The target is a DUF1450 domain-containing protein from Bacillaceae.

Target sequence: METRKGAIKPSFSFCLTNLDMYSGVVEQKLRYKGFKTIEFHCLGLCADCMNGSVAIKDENEIVNPEEWLCSE

Starting minibinder: SPPTVKELASEVDKIMIKYGQEDASVEDLEKAISALKQILEILTRKLASGKLSGEEAEKAIKQIIFLTLMIKRLEEIVEELQ

Structure prediction before any mutation:
């Protein structure tokens, strides 16, 4: 099945340290489902990142990617 | 008065946004490392105080591990830039 042009799957940006501690499994699940993931040294969300799984969806929305994926 | 964890984390966030835009100096990164170490010290003292519940202590331990890893990453970056 082909994705149509103009149909855009959301992307998810992650902090490397958050991936190491919290988000590694969910990033793999997103990649397996065909979502784009982008990795940075830091997202500028250290207060959130030190506390649990967090990503920036579509470069503008802070989400818990586990909760987002479950609600899909 | 001494800075809070929230204020220190905000300082780090601003610097790391600059770093992601290739706008941060080594001096900026050293300030971020200093701020992270201050947060680490605050949390370590709270944990050592014996005043945290089991759930609070577990959270503090995870935060300390996070901060330790992030400091290590930033120190490696600074070392490579010098």

All structures and outcomes here are computed, not measured, and may be mistaken.

With the starting design as the template, what does M70R do in the binder's third helix?

Prediction: The mutant is far less likely to bind, by the model. Binder Met70 rests against target Cys42 and Cys46, and with arginine no reliable complex emerges. A charge is probably hard to bury against these cysteines. The template stays.

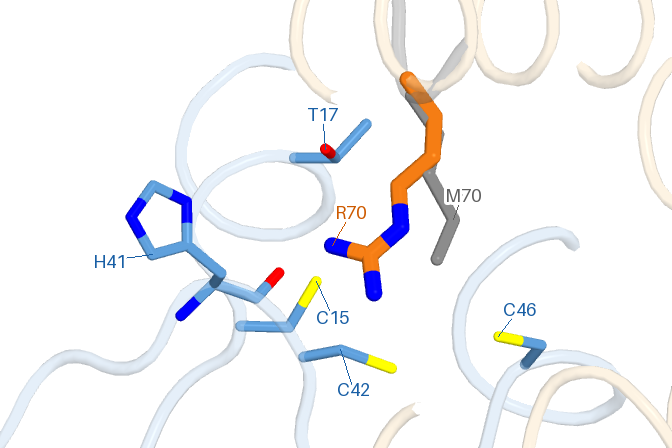
M70R is overlaid on the template's pose, with the old side chain gray, the new one orange and target residues, including Cys42 and Cys46, blue. Only one of the repeated predictions is pictured each time, with dashes for its possible hydrogen bonds; the text goes by what most predictions agree on, which may be fewer bonds.

What if the binder takes M70Q together with I77E?

Prediction: Binding becomes far less likely, and the model cannot place the mutant with confidence. Polar groups replace both the methionine beside the target cysteines and Ile77, which touches target His41. Lost nonpolar packing is a plausible cause, though neither edit can be singled out. Both are dropped.

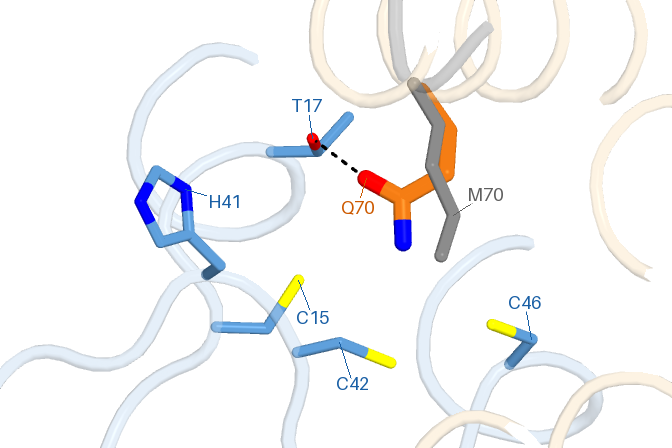
M70Q is shown with target His41, Cys42 and Cys46.

How do D13W and M16Q, both in the first helix, fare?

Prediction: The model finds this mutant far less likely to bind, with no dependable pose. In the template, Asp13 hydrogen-bonds to the backbone of target Leu45 and Cys46, while Met16 lies against target Cys42. Tryptophan cannot accept hydrogen bonds as aspartate does, and glutamine is more polar than methionine, so either could contribute. Neither is kept.

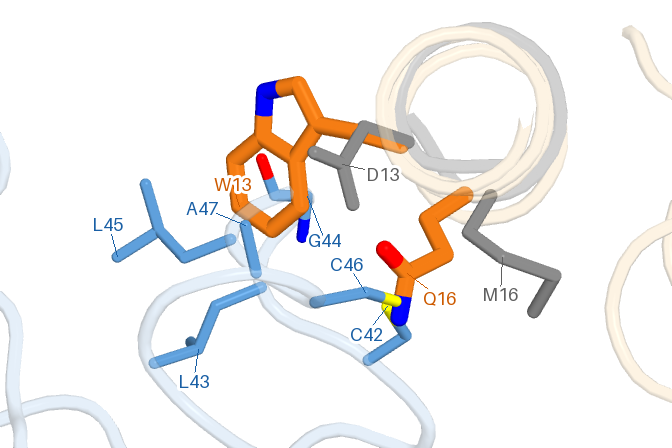
D13W and M16Q are overlaid on the template's pose beside target Cys42 through Ala47.

What follows from I65M in the third helix?

Prediction: The modelled likelihood of binding is about the same. Methionine meets target Met21 just as isoleucine does, suggesting that either nonpolar side chain serves. The template keeps Ile65.

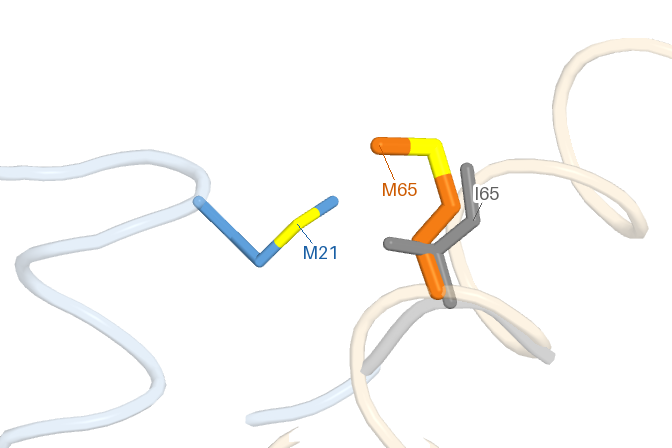
I65M is shown beside target Met21.

What happens with I17Q, I39A and Q63M, one edit in each helix?

Prediction: This mutant is about as likely to bind as the template, by the model. Binder position 17 still only grazes target Gly44, and position 39 makes no lasting contact. Met63 keeps the packing of Gln63 against target Met50 but loses its hydrogen bond to Asn51. Target Cys46 trades binder Val12 and Met70 for Phe66, while Met70 picks up target Thr17. Gains and losses may cancel, and no edit is retained.

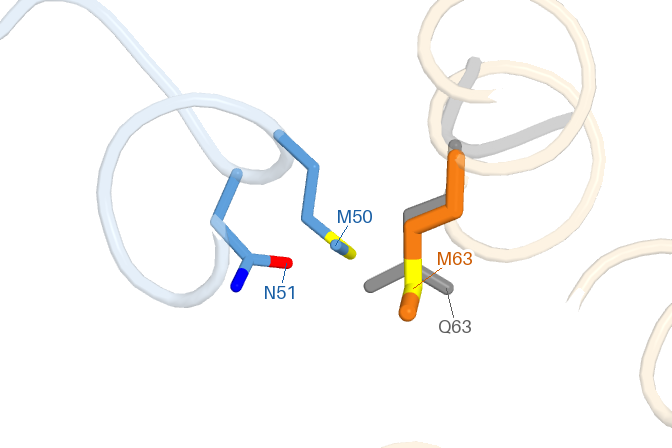
Q63M is shown with target Met50 and Asn51.

How does the third helix respond to L69R?

Prediction: The model makes the mutant more likely to bind. Binder Leu69 touches target Thr17 and Met21, whereas arginine keeps Met21 and forms a salt bridge with target Asp20. Its long stem apparently preserves some packing while its tip reaches a complementary charge. This mutant becomes the template.

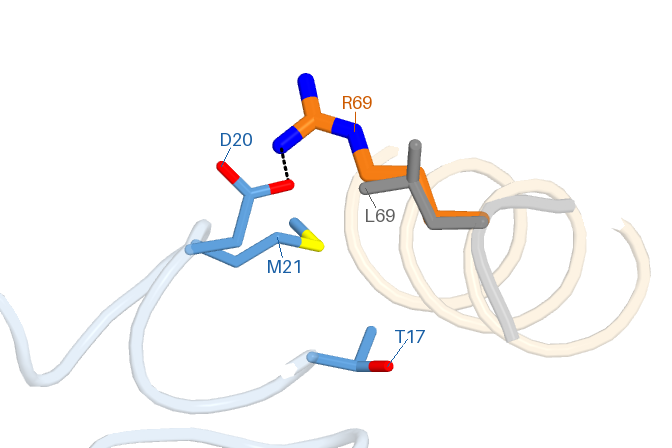
L69R is shown with target Thr17, Asp20 and Met21.

What comes of adding K6E and R73Y?

Prediction: Binding is less likely, by the model. Binder Arg73 contacts target Leu16 and hydrogen-bonds to Thr17, while tyrosine leans on target His41 instead. Position 6 stays off the interface. Binder Ala9 gains target Ala47 and Arg69 shifts from target Met21 to Thr17, but Met70 and Ile77 lose target Cys46 and His41, respectively. The losses may outweigh the gains, though the two edits cannot be separated here. The template stands.

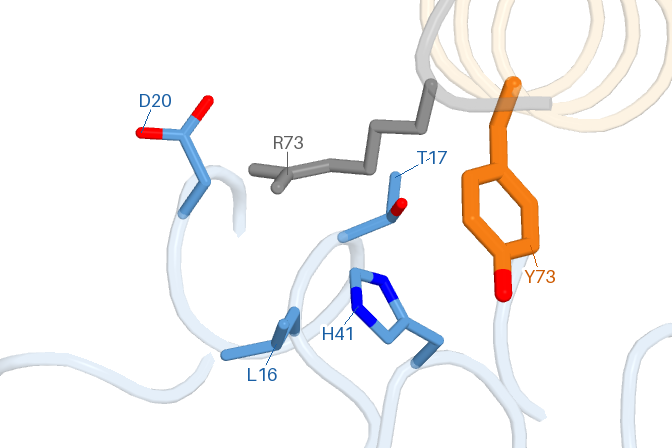
R73Y is shown with target Leu16, Thr17, Asp20 and His41.

What about two methionines, through F66M and R73M?

Prediction: The mutant comes out far less likely to bind, and the model finds no convincing arrangement. The ring of binder Phe66 spans target Thr17, Met21, Cys49 and Met50, a patch that a thinner, flexible chain may cover poorly. Methionine also cannot replace the hydrogen bond from Arg73 to target Thr17, so the cause may be shared. Both edits are discarded.

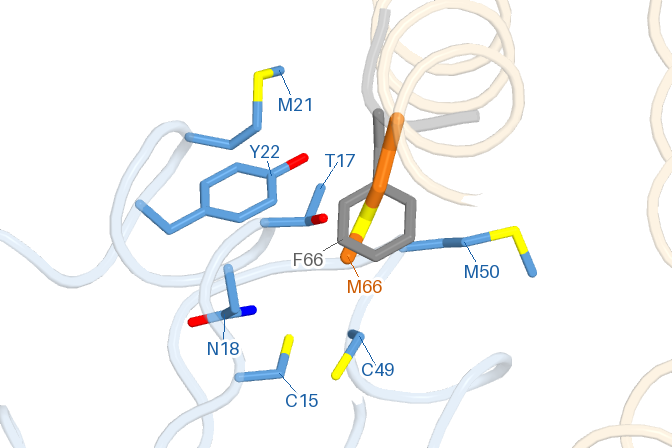
F66M is shown among target Thr17, Met21, Cys49 and Met50.

How does the combination of I17Q, G20L and L36F compare?

Prediction: It is more likely to bind, by the model. Three binder positions with little or no contact now engage the target: Gln17 hydrogen-bonds to its Gly44 backbone, Leu20 meets its Leu43, and Phe36 reaches its Cys46. Target Ala47 also gains packing from binder Ala9 and a backbone hydrogen bond with Asp13. Meanwhile Arg69 moves from target Met21 to Thr17, and Met70 leaves target Cys46. Broader coverage around the target loop probably helps, but no single edit can take the credit. All three enter the template.

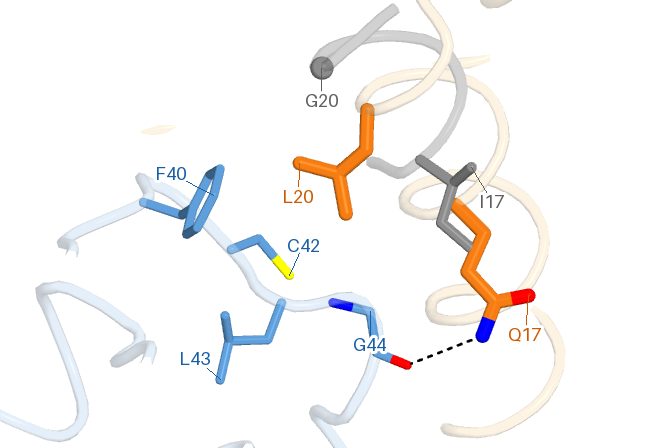
G20L and I17Q are shown with target Phe40, Cys42, Leu43 and Gly44.

What do D13Q, K59R and F66W do together?

Prediction: They leave the design less likely to bind, according to the model. Binder Asp13 hydrogen-bonds to the backbone of target Leu45, Cys46 and Ala47, whereas Gln13 bonds only to Gly44. Trp66 covers much the same patch as phenylalanine and adds a bond to the backbone of target Cys49. Arg59 loses a marginal contact with target Asn51, Ala9 leaves target Ala47, and Arg69 returns from target Thr17 to Met21. Losing the aspartate's bonds is a reasonable but unproven explanation. The template is unchanged.

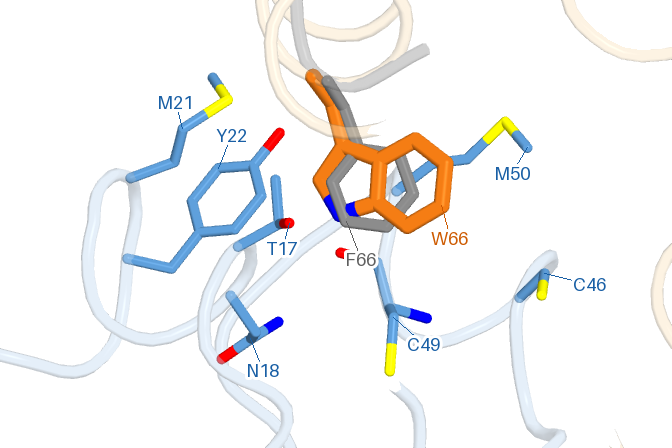
F66W is shown with target Thr17, Met21, Cys46, Cys49 and Met50.

What is the effect of L20Y?

Prediction: By the model, the mutant is less likely to bind. Binder Leu20 sits against target Leu43, but tyrosine contacts target Phe40 instead. The compact aliphatic side chain seems to suit this loop better than a larger, partly polar ring. Leu20 stays.

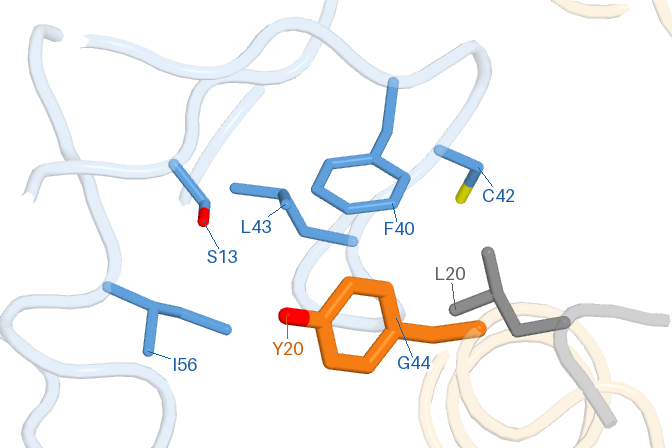
L20Y is shown with target residues including Phe40 and Leu43.

What does R73Y do alone on the present template?

Prediction: Binding becomes more likely in the model. Binder position 73 again exchanges target Leu16 and Thr17 for His41, and Lys62 gains contact with target Tyr22. Packing a ring against histidine may repay the lost hydrogen bond. The earlier mutant with this edit also carried K6E and had a different template, so context appears to matter. Tyr73 is carried forward.

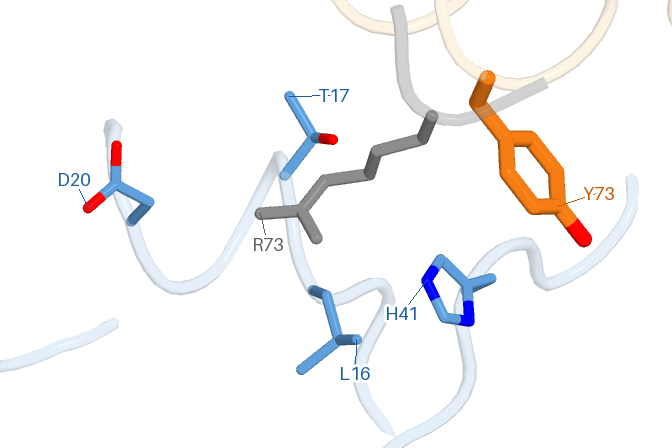
R73Y appears beside target Leu16, Thr17, Asp20 and His41.

Where do D13F, F36M and K59E lead?

Prediction: The result is far less likely to bind, and the model settles on no trustworthy complex. Phenylalanine cannot reproduce the hydrogen bonds from binder Asp13 to the backbone of target Cys46 and Ala47. The mutant also gives up the Phe36 ring against target Cys46, and reverses a charge that only brushes target Asn51. Position 13 is the natural suspect, but it is not tested alone. None of the edits is kept.

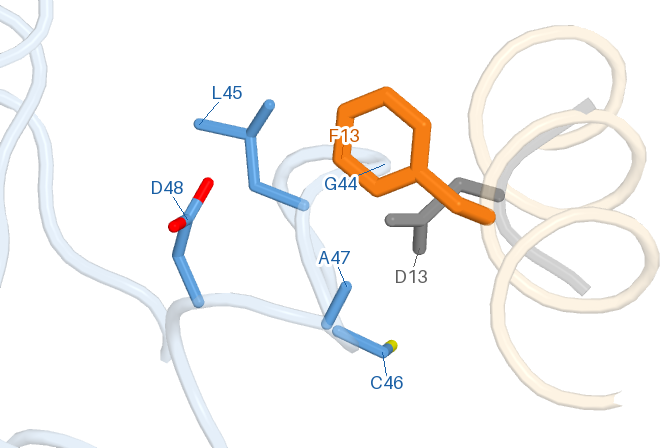
D13F is overlaid on the template's pose beside target Gly44 through Asp48.

How does a mutant with K62R and F66V behave?

Prediction: The model rates it far less likely to bind. Binder Phe66 touches target Thr17, Met21, Cys46, Cys49 and Met50, of which valine reaches only Thr17. Arg62 keeps target Met21 but loses Tyr22. Valine is probably too short to fill the patch, although K62R may contribute. The template remains.

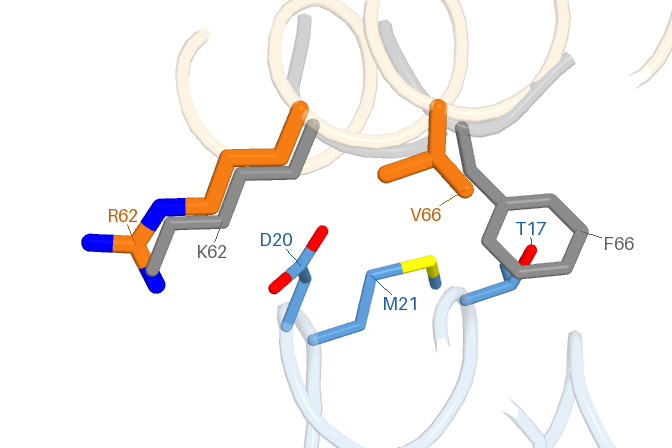
F66V and K62R are shown with target Thr17, Asp20 and Met21, the old binder overlaid on the new pose.

And if the same positions take K62E and F66Y?

Prediction: Binding is about equally likely, by the model. Binder Tyr66 retains the contacts of phenylalanine, consistent with a ring of this size fitting the patch. Glu62 keeps target Tyr22 but loses Met21, while binder Leu67 gains target Met50. The edits are not adopted.

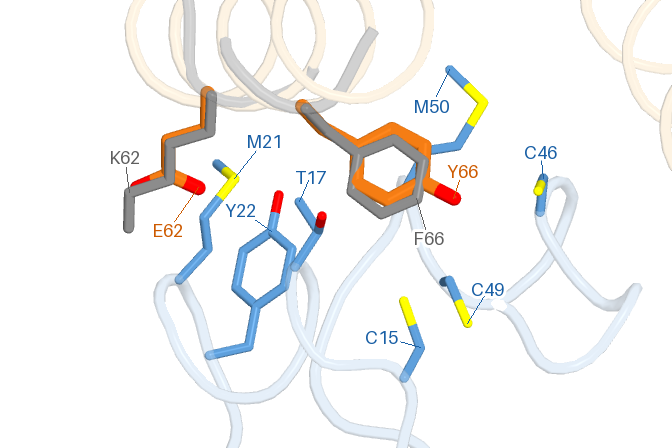
F66Y and K62E are shown with target Thr17, Met21, Tyr22, Cys49 and Met50.

What happens when K6E and Q38E add glutamates to the first two helices?

Prediction: The mutant is more likely to bind, by the model. Neither binder position has a lasting target contact before or after, so the contacts do not explain the result. Both edits are kept.

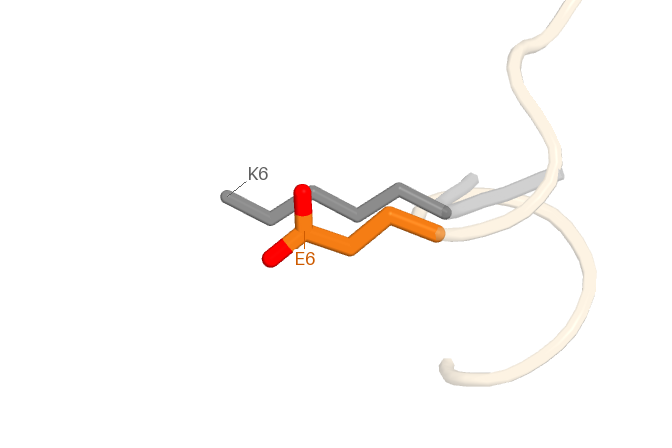
K6E is shown with no target residue close enough to draw.

This last mutant is the best design overall, predicted to be far more likely to bind than the start. It carries K6E, I17Q, G20L, L36F, Q38E, L69R and R73Y.

Final sequence: SPPTVEELASEVDKIMQKYLQEDASVEDLEKAISAFKEILEILTRKLASGKLSGEEAEKAIKQIIFLTRMIKYLEEIVEELQ

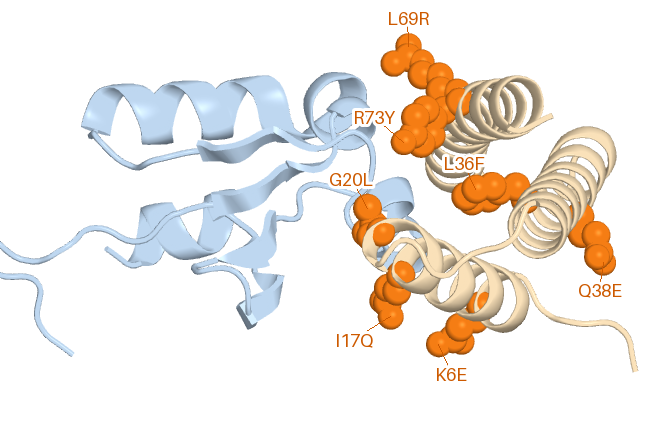
The final complex has the target in pale blue and the binder in pale orange, with side chains that differ from the start as orange spheres.

Against this target, the predictions favor two apparent anchors, though neither is edited alone. One is binder Asp13, whose short carboxylate suits the backbone at target Cys46 and Ala47. The other is phenylalanine or tyrosine at binder position 66, spanning target Thr17, Met21, Cys46, Cys49 and Met50.

Around them, the favored binder sets nonpolar Met16 and Met70 against target Cys42, Leu20 against target Leu43, Phe36 against target Cys46, and isoleucine or methionine at position 65 against target Met21. Its Gln17 hydrogen-bonds to the backbone of target Gly44, its Arg69 pairs with target Asp20, and, in this setting, its Tyr73 rests on target His41.

The predictions disfavor arginine at binder position 70 and tyrosine at position 20. With less certainty, because the edits come in groups, they also argue against replacing Asp13, removing the ring at position 66, or putting glutamine in place of Met16 or Met70.